Mutating an antibody against a Roseivivax PepSY domain-containing protein

An arginine stood out at the binding site of this PepSY domain-containing protein from Roseivivax, a positive charge among aspartates, glutamates and patches of nonpolar surface. Nothing here rests on binding measurements: all structures and outcomes were predicted.

Target sequence: MTRSALAALLAALCPVPASAQQDASRPETGRADIVRIMDVLAGIRCEIAPDDIEPTRSGYALHDVLCPDGRYEIVLDDSLQITDRRRQ

Starting antibody Fv: VH: EVHLVESGGALVKPGGSLKLSCAASGFIFSITKLSWVRQTPDKRLEWVATIRAGGDNTYYPDSVKGQFTISRDNAKNTLYLQMSSLKSEDTAMYYCSIRQFGNKDYWGQGTSVTVSS VL: DVLMTQTPLSLPVSLGDQASISCKSSQSLKGSDGKRGLEWYLQKPGQSPKLLVYKVSDRESGVPDRFSGSGSGTDFTLKISRVEAEDLGTYYCFQKALLPRAFGGGTKLEIK

The predicted pose of the binder on its target:
């Protein structure tokens, strides 16, 4: 249940097709990336606090990621693909 | 518009117990990592607890482990600190604090705990 | 536990002086993201601590560029190039790279 709360929150933020939202107030770039990153991690049953997301020139460094089997440092490229994963 | 308001600080006798609260608003509480920090009368700052969003993952320094329990109620947007077996060295101002994306840092105003005979 | 040692404990200055505050950790903070884990706070009288610098050298929003942080490993420094009255108070370093997280003992910046 605690890990599902993030997924429910993310679903509330993305109910409308992308084309319908182009003329509306867009989320700030950083906030939109936070939502997408949390959704990627929720897809592999992992949780991150927003303050542990660090933007980099080539994507993101994700710190102190909590997964079922432990804590990780994760690197994402700018397409949000995992390019490195290291157990703490 | 982030607000953090601590309460529950009091004068208590050694060996006593006290539960502090931190009422929060202006951010998504249920996904936010929350912390307690105390400041003793000599102005030293000490981190005392952190809790992750799910409530099951908690962290403490050895100085308060087994004595303090951090908890959260995501339905009430409230953070707690249960303190037991209080000693004079637990006398301090207790702050709740959070960090948001972009290193935006927020602290409450604190609640005062005095442990004295 | 990681000990964070600040020097000096008290730093009397005249307005306009340069000030320098040292923070040393008992263990290297170079881990997977040791730079991310070192911060500086200022506490003015009657206020909660406020973040000034994160990631060793990055200034928080609204912090003037006369504040600069530097260092790595075990040795870190906060410099104020030209002290103003609003800079007076107690400065703390803080590490969150290792558990337990720890503050330095503080440096009081005060007028001579």
């Amino acid at each position: 249940m605690t890990r599902s709360a993030l997924a429910a929150l993310l679903a509330a933020l993305c109910p409308v097709p992308a084309s319908a939202q182009q003329d509306a107030s867009r989320p700030e770039t950083g906030r939109a990336d936070i939502v997408r990153i949390m959704d990627v991690l929720a897809g592999i049953r992992c949780e991150i606090a927003p303050d542990d997301i660090e933007p980099t020139r080539s994507g993101y460094a994700l710190h102190d990621v909590l997964c079922p089997d432990g804590r990780y440092e994760i690197v994402l490229d700018d397409s949000l693909q995992i390019t490195d994963r290291r157990r703490q | 518009e982030v607000h953090l308001v601590e309460s529950g600080g009091a004068l208590v006798k050694p060996g006593g117990s006290l539960k502090l609260s931190c009422a929060a608003s202006g951010f998504i509480f249920s996904i936010t990592k929350l912390s307690w920090v105390r400041q003793t009368p000599d102005k030293r700052l000490e981190w005392v607890a952190t809790i992750r969003a799910g409530g099951d993952n908690t962290y403490y320094p050895d100085s308060v482990k087994g004595q303090f329990t951090i908890s959260r109620d995501n339905a009430k947007n409230t953070l707690y600190l249960q303190m037991s077996s209080l000693k004079s060295e637990d006398t301090a101002m207790y702050y709740c604090s959070i960090r948001q994306f972009g290193n935006k840092d927020y602290w409450g105003q604190g609640t005062s705990v005095t442990v004295s005979s | 536990d990681v000990l964070m040692t600040q020097t000096p404990l008290s730093l009397p200055v005249s307005l306009g002086d340069q000030a320098s505050i040292s923070c040393k950790s008992s263990q290297s903070l170079k881990g997977s993201d040791g730079k991310r884990g070192l911060e500086w706070y200022l506490q003015k009288p009657g206020q909660s601590p406020k973040l000034l610098v994160y990631k060793v050298s990055d200034r928080e929003s609204g912090v003037p560029d006369r504040f600069s942080g530097s260092g790595s490993g075990t040795d870190f420094t906060l410099k104020i190039s030209r002290v103003e009255a609003e800079d007076l108070g107690t400065y703390y370093c803080f590490q969150k790279a290792l558990l337990p997280r720890a503050f330095g003992g503080g440096t009081k910046l005060e007028i001579k």

Heavy-chain residues carry the prefix H:, light-chain residues L:, and target residues none. Numbering is sequential along each chain rather than following an antibody scheme. The starting Fv served as the initial running best.

The first step changed L: aspartate 33 to asparagine in CDR-L1, which seemed inconsequential for predicted binding. The aspartate had sat near the like charge of Glu54, whereas the neutral asparagine rested against Glu73. Removing a possible repulsion brought no evident benefit, and the mutation was not kept.

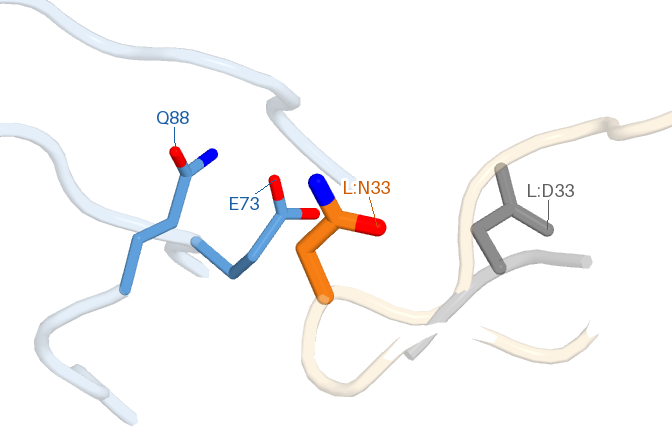
L: aspartate 33 to asparagine near Glu73 and Gln88, with the old binder overlaid on the new pose, the old side chain gray, the new one orange and target residues blue. Dashes in these pictures mark polar contacts in a single prediction; the text goes by what most predictions agree on, which may be fewer bonds.

The second step combined H: arginine 52 to leucine, H: phenylalanine 101 to glutamine and L: arginine 36 to proline. Next to the running best, this variant was predicted to bind far worse, and it could not be placed reliably on the target. H:Arg52 in CDR-H2 had formed salt bridges and backbone hydrogen bonds with Glu47 and Asp64. H:Phe101 in CDR-H3 had lain against Ile34, Pro50, Ile53 and Pro55, and L:Arg36 in CDR-L1 against His63. With charged and nonpolar contacts altered together, no single mutation could be blamed, and all were discarded.

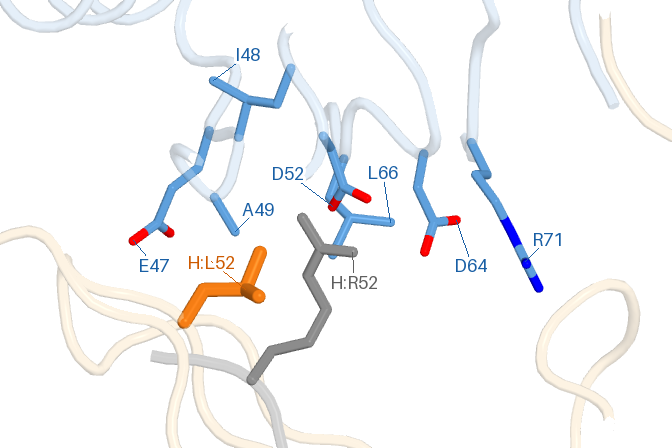
H: arginine 52 to leucine, with target residues including Glu47, Asp64, Leu66 and Arg71.

The third step changed L: leucine 99 to aspartate in CDR-L3, and predicted affinity improved. The leucine had made no lasting contact, but the aspartate formed a salt bridge with Arg71. A carboxylate plausibly suited this spot because Arg71 also lay close to the positive H:Arg52. Elsewhere, L:Arg36 gained a hydrogen bond to the backbone of Asp51, and L:Asp33 came near the like charge of Glu73. This variant became the running best.

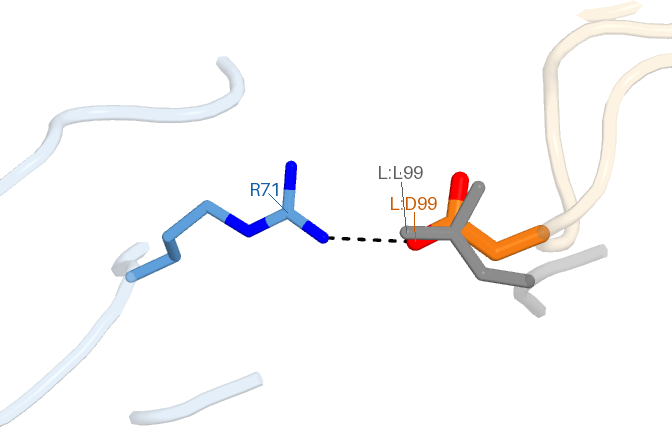
L: leucine 99 to aspartate, with Arg71.

The fourth step changed L: arginine 101 to tyrosine, also in CDR-L3. Carrying it, the binder formed a far weaker predicted interaction than the running best. The arginine had no steady partner on the target, and the tyrosine only grazed Asp64. H:Phe101 lost its contact with Ile53, and H:Arg52 no longer sat near Arg71. These changes suggested an indirect disturbance, though they hardly explained so large a loss. The arginine stayed.

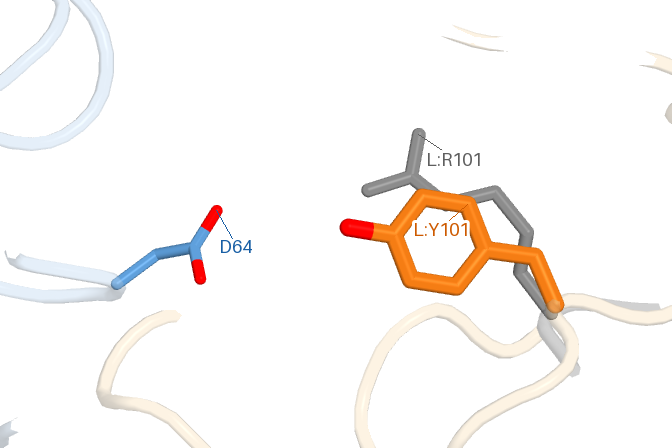
L: arginine 101 to tyrosine, with Asp64.

The fifth step combined H: arginine 52 to valine, H: asparagine 57 to lysine and H: lysine 104 to asparagine. In terms of predicted binding, the variant was severely impaired, with no dependable placement on the target. H:Asn57 in CDR-H2 had touched Leu66, while H:Lys104 in CDR-H3 had made no stable contact. Valine could not reproduce the salt bridges of H:Arg52, making that a likely cause, although the step did not isolate it. None of these mutations was kept.

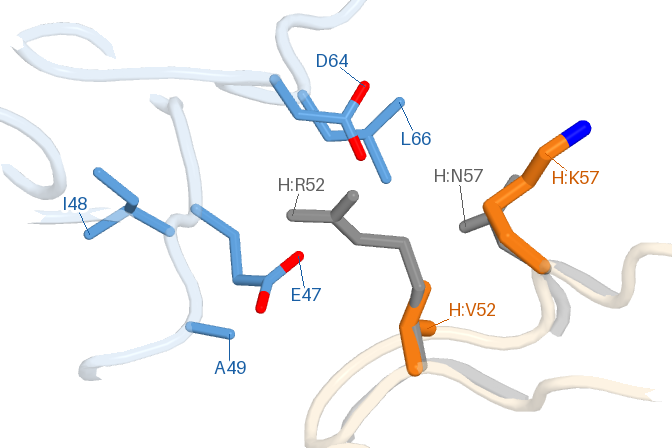
H: arginine 52 to valine and H: asparagine 57 to lysine, overlaid on the earlier design's pose, near Glu47, Asp64 and Leu66.

The sixth step changed H: threonine 32 to tyrosine in CDR-H1. Against the target, this variant was predicted to perform better than the running best. The threonine had made no steady contact, whereas the tyrosine reached Pro50, and H:Phe101 recovered its original contact with that proline. Aromatic rings sit well against proline rings, which probably accounted for the gain. The tyrosine joined L:Asp99 in the running best.

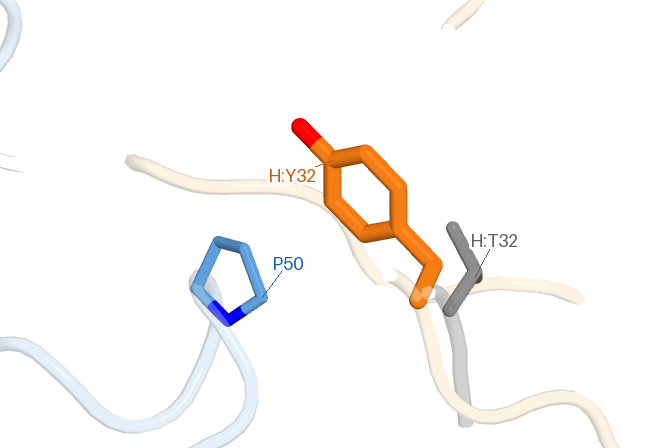
H: threonine 32 to tyrosine, with Pro50.

The seventh step tried L: arginine 101 to tyrosine again, now alongside H:Tyr32, and it seemed unfavorable to predicted binding. Neither side chain engaged the target consistently, so contacts offered no explanation. The arginine may have supported the surrounding loops or helped attract the acidic site from a distance. It was retained.

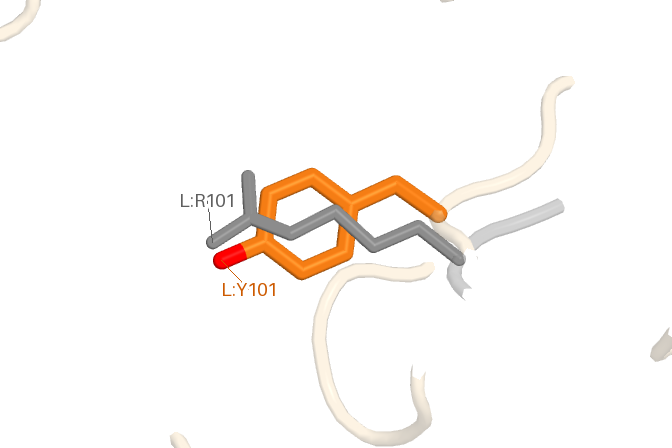
L: arginine 101 to tyrosine, with no target residue close enough to be drawn.

The eighth step changed L: alanine 97 to glycine in CDR-L3. Next to the running best, the variant was expected to bind about equally well. Neither residue had a steady hold on the target. The pose shifted and L:Asp33 was no longer near Glu73, but this brought no clear advantage, and the alanine stayed.

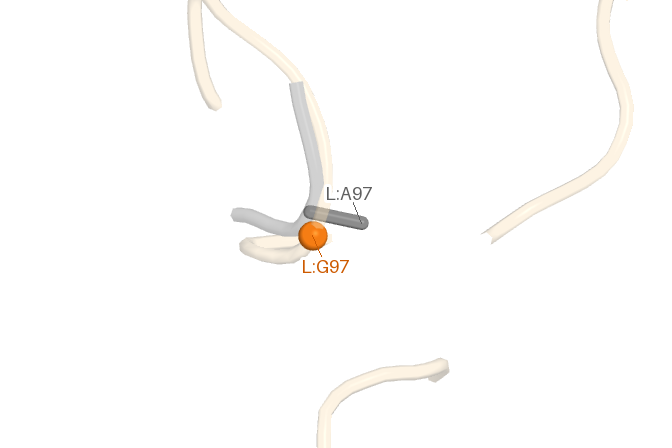
L: alanine 97 to glycine, with no target residue within drawing range.

The ninth step changed L: aspartate 33 to alanine, leaving predicted affinity essentially unaltered. In the running best, the aspartate hydrogen-bonded to His63 while lying near the negative Glu73, and alanine did neither. Taken with the asparagine result, this suggested that the position contributed little on balance. The mutation was not adopted.

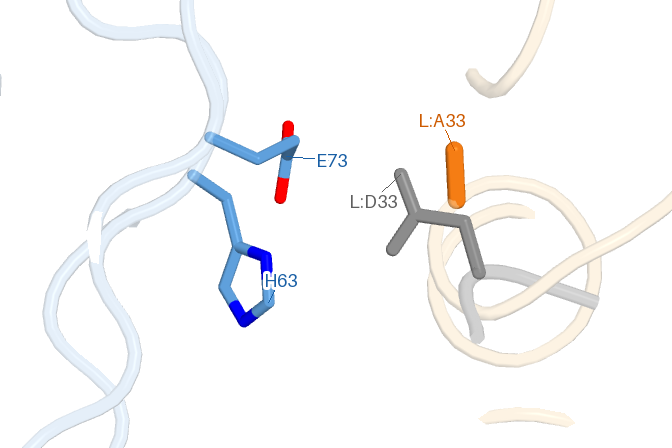
L: aspartate 33 to alanine, with His63 and Glu73.

The tenth step combined H: isoleucine 31 to phenylalanine, H: glycine 55 to proline and H: aspartate 56 to glutamate. Carrying these, the binder formed a stronger predicted interaction than the running best. In CDR-H1, the isoleucine had by then touched only Pro50, while the larger phenylalanine also covered Val35 and Met38 on a target helix. The two CDR-H2 positions made no lasting contact before or after. Broader nonpolar contact was a plausible explanation, but a proline can also stiffen a loop, so the credit could not be divided. All three mutations entered the running best.

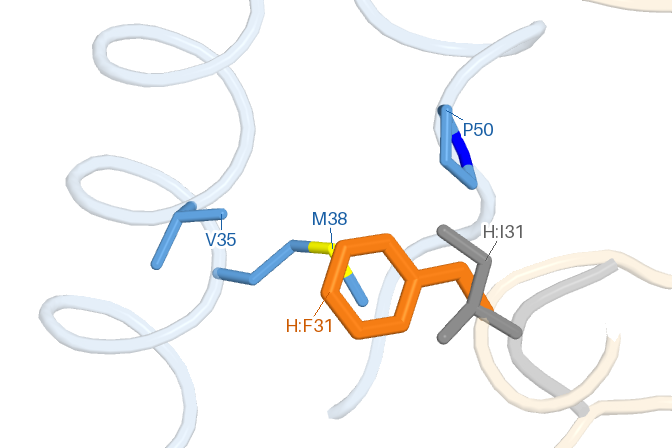
H: isoleucine 31 to phenylalanine, with Val35, Met38 and Pro50.

The eleventh step changed H: arginine 52 to valine on its own. Predicted binding was severely impaired, and the complex had no trustworthy arrangement. The long arginine had leaned on Leu66 while pairing with both the charges and the backbones of Glu47 and Asp64. A short nonpolar side chain could offer none of that polar bonding, which also fitted the earlier variants with leucine or valine here. The arginine remained.

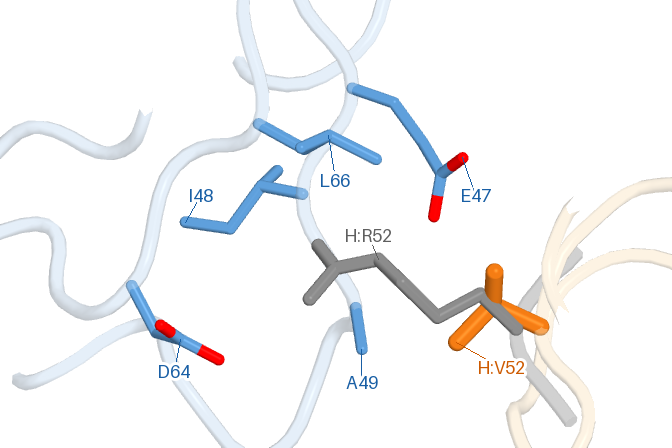
H: arginine 52 to valine, overlaid on the earlier design's pose, near Glu47, Asp64 and Leu66.

The twelfth step changed L: serine 32 to glycine in CDR-L1, and the variant was predicted to perform on par with the running best. The serine had brushed Glu73 and Arg86, and the glycine brushed Arg86 and Gln88. The pose shifted, and H:Lys104 came near the like charge of Arg31. Such glancing contacts apparently mattered little, and the serine stayed.

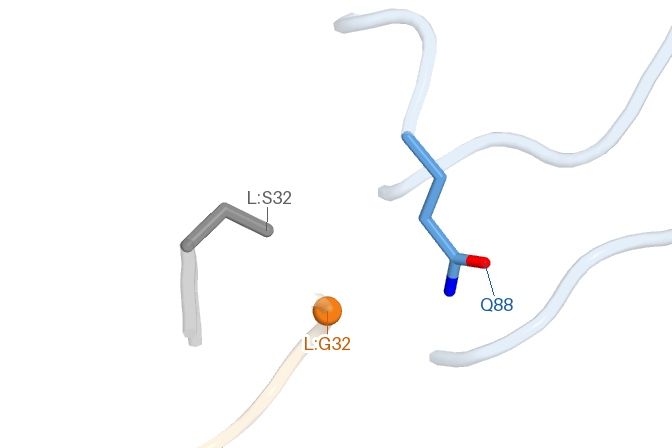
L: serine 32 to glycine near Gln88, with the old binder overlaid on the new pose.

The thirteenth step changed H: lysine 33 to histidine in CDR-H1, which seemed highly unfavorable to predicted binding. The lysine had rested on Ala49 and formed a salt bridge with Asp52, whereas the variant could not be positioned with confidence. Histidine is shorter and mostly uncharged at neutral pH, so it probably could not sustain that pairing. The lysine was kept.

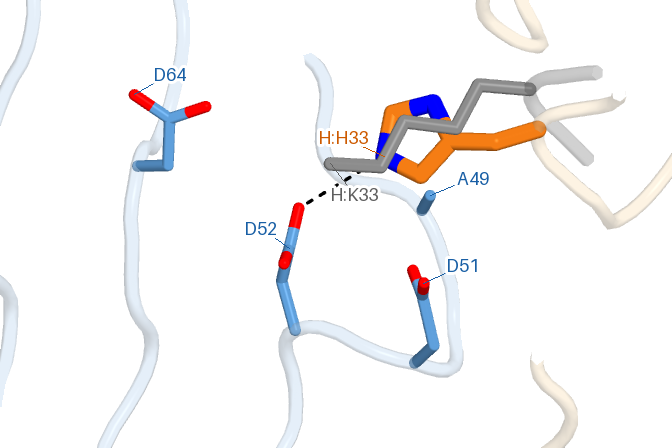
H: lysine 33 to histidine, with Ala49, Asp51, Asp52 and Asp64.

The fourteenth step changed L: lysine 55 to histidine in CDR-L2. Next to the running best, the variant was expected to bind about as well. The lysine's salt bridge with Glu54 disappeared, and the histidine found no regular partner. The same substitution had been costly at H:Lys33, so this bridge was evidently more dispensable, perhaps because water could readily replace it. The running best did not change.

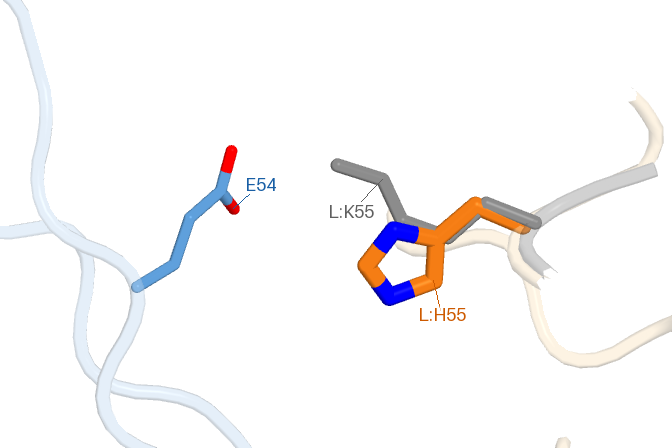
L: lysine 55 to histidine, with Glu54.

The fifteenth step changed H: isoleucine 28 to glutamine in CDR-H1, and predicted affinity was about the same. The isoleucine had touched Leu9 in the starting model but had no steady contact in the running best, and the glutamine made none either. The position appeared to lie outside the working interface, and the mutation was dropped.

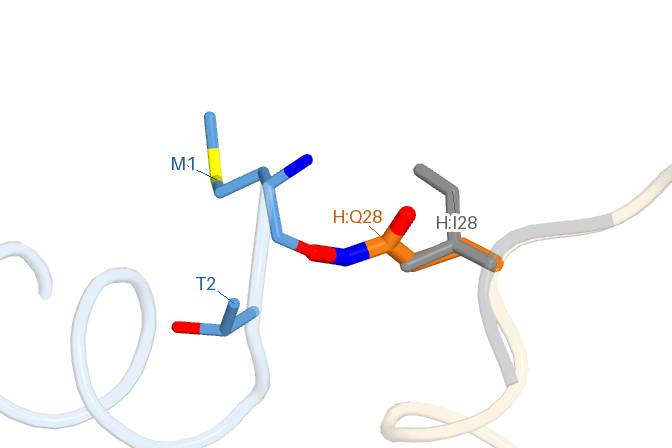
H: isoleucine 28 to glutamine near Met1 and Thr2, with the old binder overlaid on the new pose.

The sixteenth step combined H: tyrosine 59 to tryptophan, H: arginine 99 to lysine and H: phenylalanine 101 to leucine. Carrying them, the binder formed a far weaker predicted interaction than the running best. In CDR-H2, tryptophan touched Leu66 and Arg71 but lacked the tyrosine's hydrogen bond to Arg71, and H:Arg52 no longer lay near that residue. In CDR-H3, lysine preserved the contact with Asp51, while leucine kept Ile34 and Pro50 but lost Pro27, Ile53 and Pro55. Either the missing hydrogen bond or the reduced nonpolar coverage could have contributed, and the set was discarded.

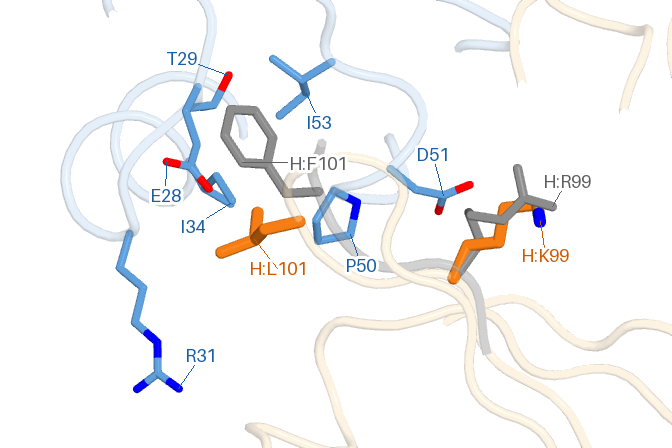
H: phenylalanine 101 to leucine and H: arginine 99 to lysine, with target residues including Ile34, Pro50, Asp51 and Ile53.

The best design overall came from the tenth step and carried H:Phe31, H:Tyr32, H:Pro55, H:Glu56 and L:Asp99. It was predicted to bind far better than the starting Fv, with a confidently modelled interface.

Final antibody Fv: VH: EVHLVESGGALVKPGGSLKLSCAASGFIFSFYKLSWVRQTPDKRLEWVATIRAGPENTYYPDSVKGQFTISRDNAKNTLYLQMSSLKSEDTAMYYCSIRQFGNKDYWGQGTSVTVSS VL: DVLMTQTPLSLPVSLGDQASISCKSSQSLKGSDGKRGLEWYLQKPGQSPKLLVYKVSDRESGVPDRFSGSGSGTDFTLKISRVEAEDLGTYYCFQKALDPRAFGGGTKLEIK

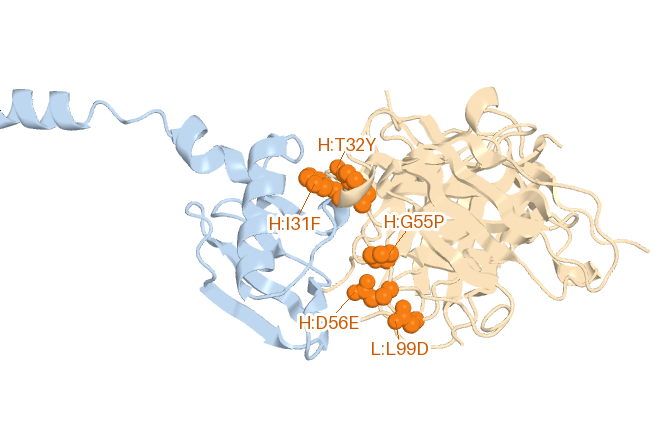
The whole final complex, with the target pale blue, the binder pale orange and side chains that differ from the start as orange spheres.

The predictions favored a binder that met this target's acidic residues with long, positive side chains, above all H:Arg52 at Glu47 and Asp64, and H:Lys33 at Asp52. They also favored aromatic rings around Pro50: H:Tyr32 on the proline itself, H:Phe31 extending to Val35 and Met38, and H:Phe101 spanning Pro27, Ile34, Ile53 and Pro55. The support for both phenylalanines came only from combined mutations. Arg71 appeared to suit polar partners, namely H:Tyr59 and L:Asp99, although the aspartate's salt bridge was not among the steady contacts of the final model.

The mutations to avoid, by these predictions, were those that shortened and neutralized H:Arg52 or H:Lys33, put tyrosine in place of L:Arg101, or altered H:Tyr59, H:Arg99 and H:Phe101 together. The substitutions tried at H:Ile28, L:Ser32, L:Asp33, L:Lys55 and L:Ala97 made little difference to predicted binding.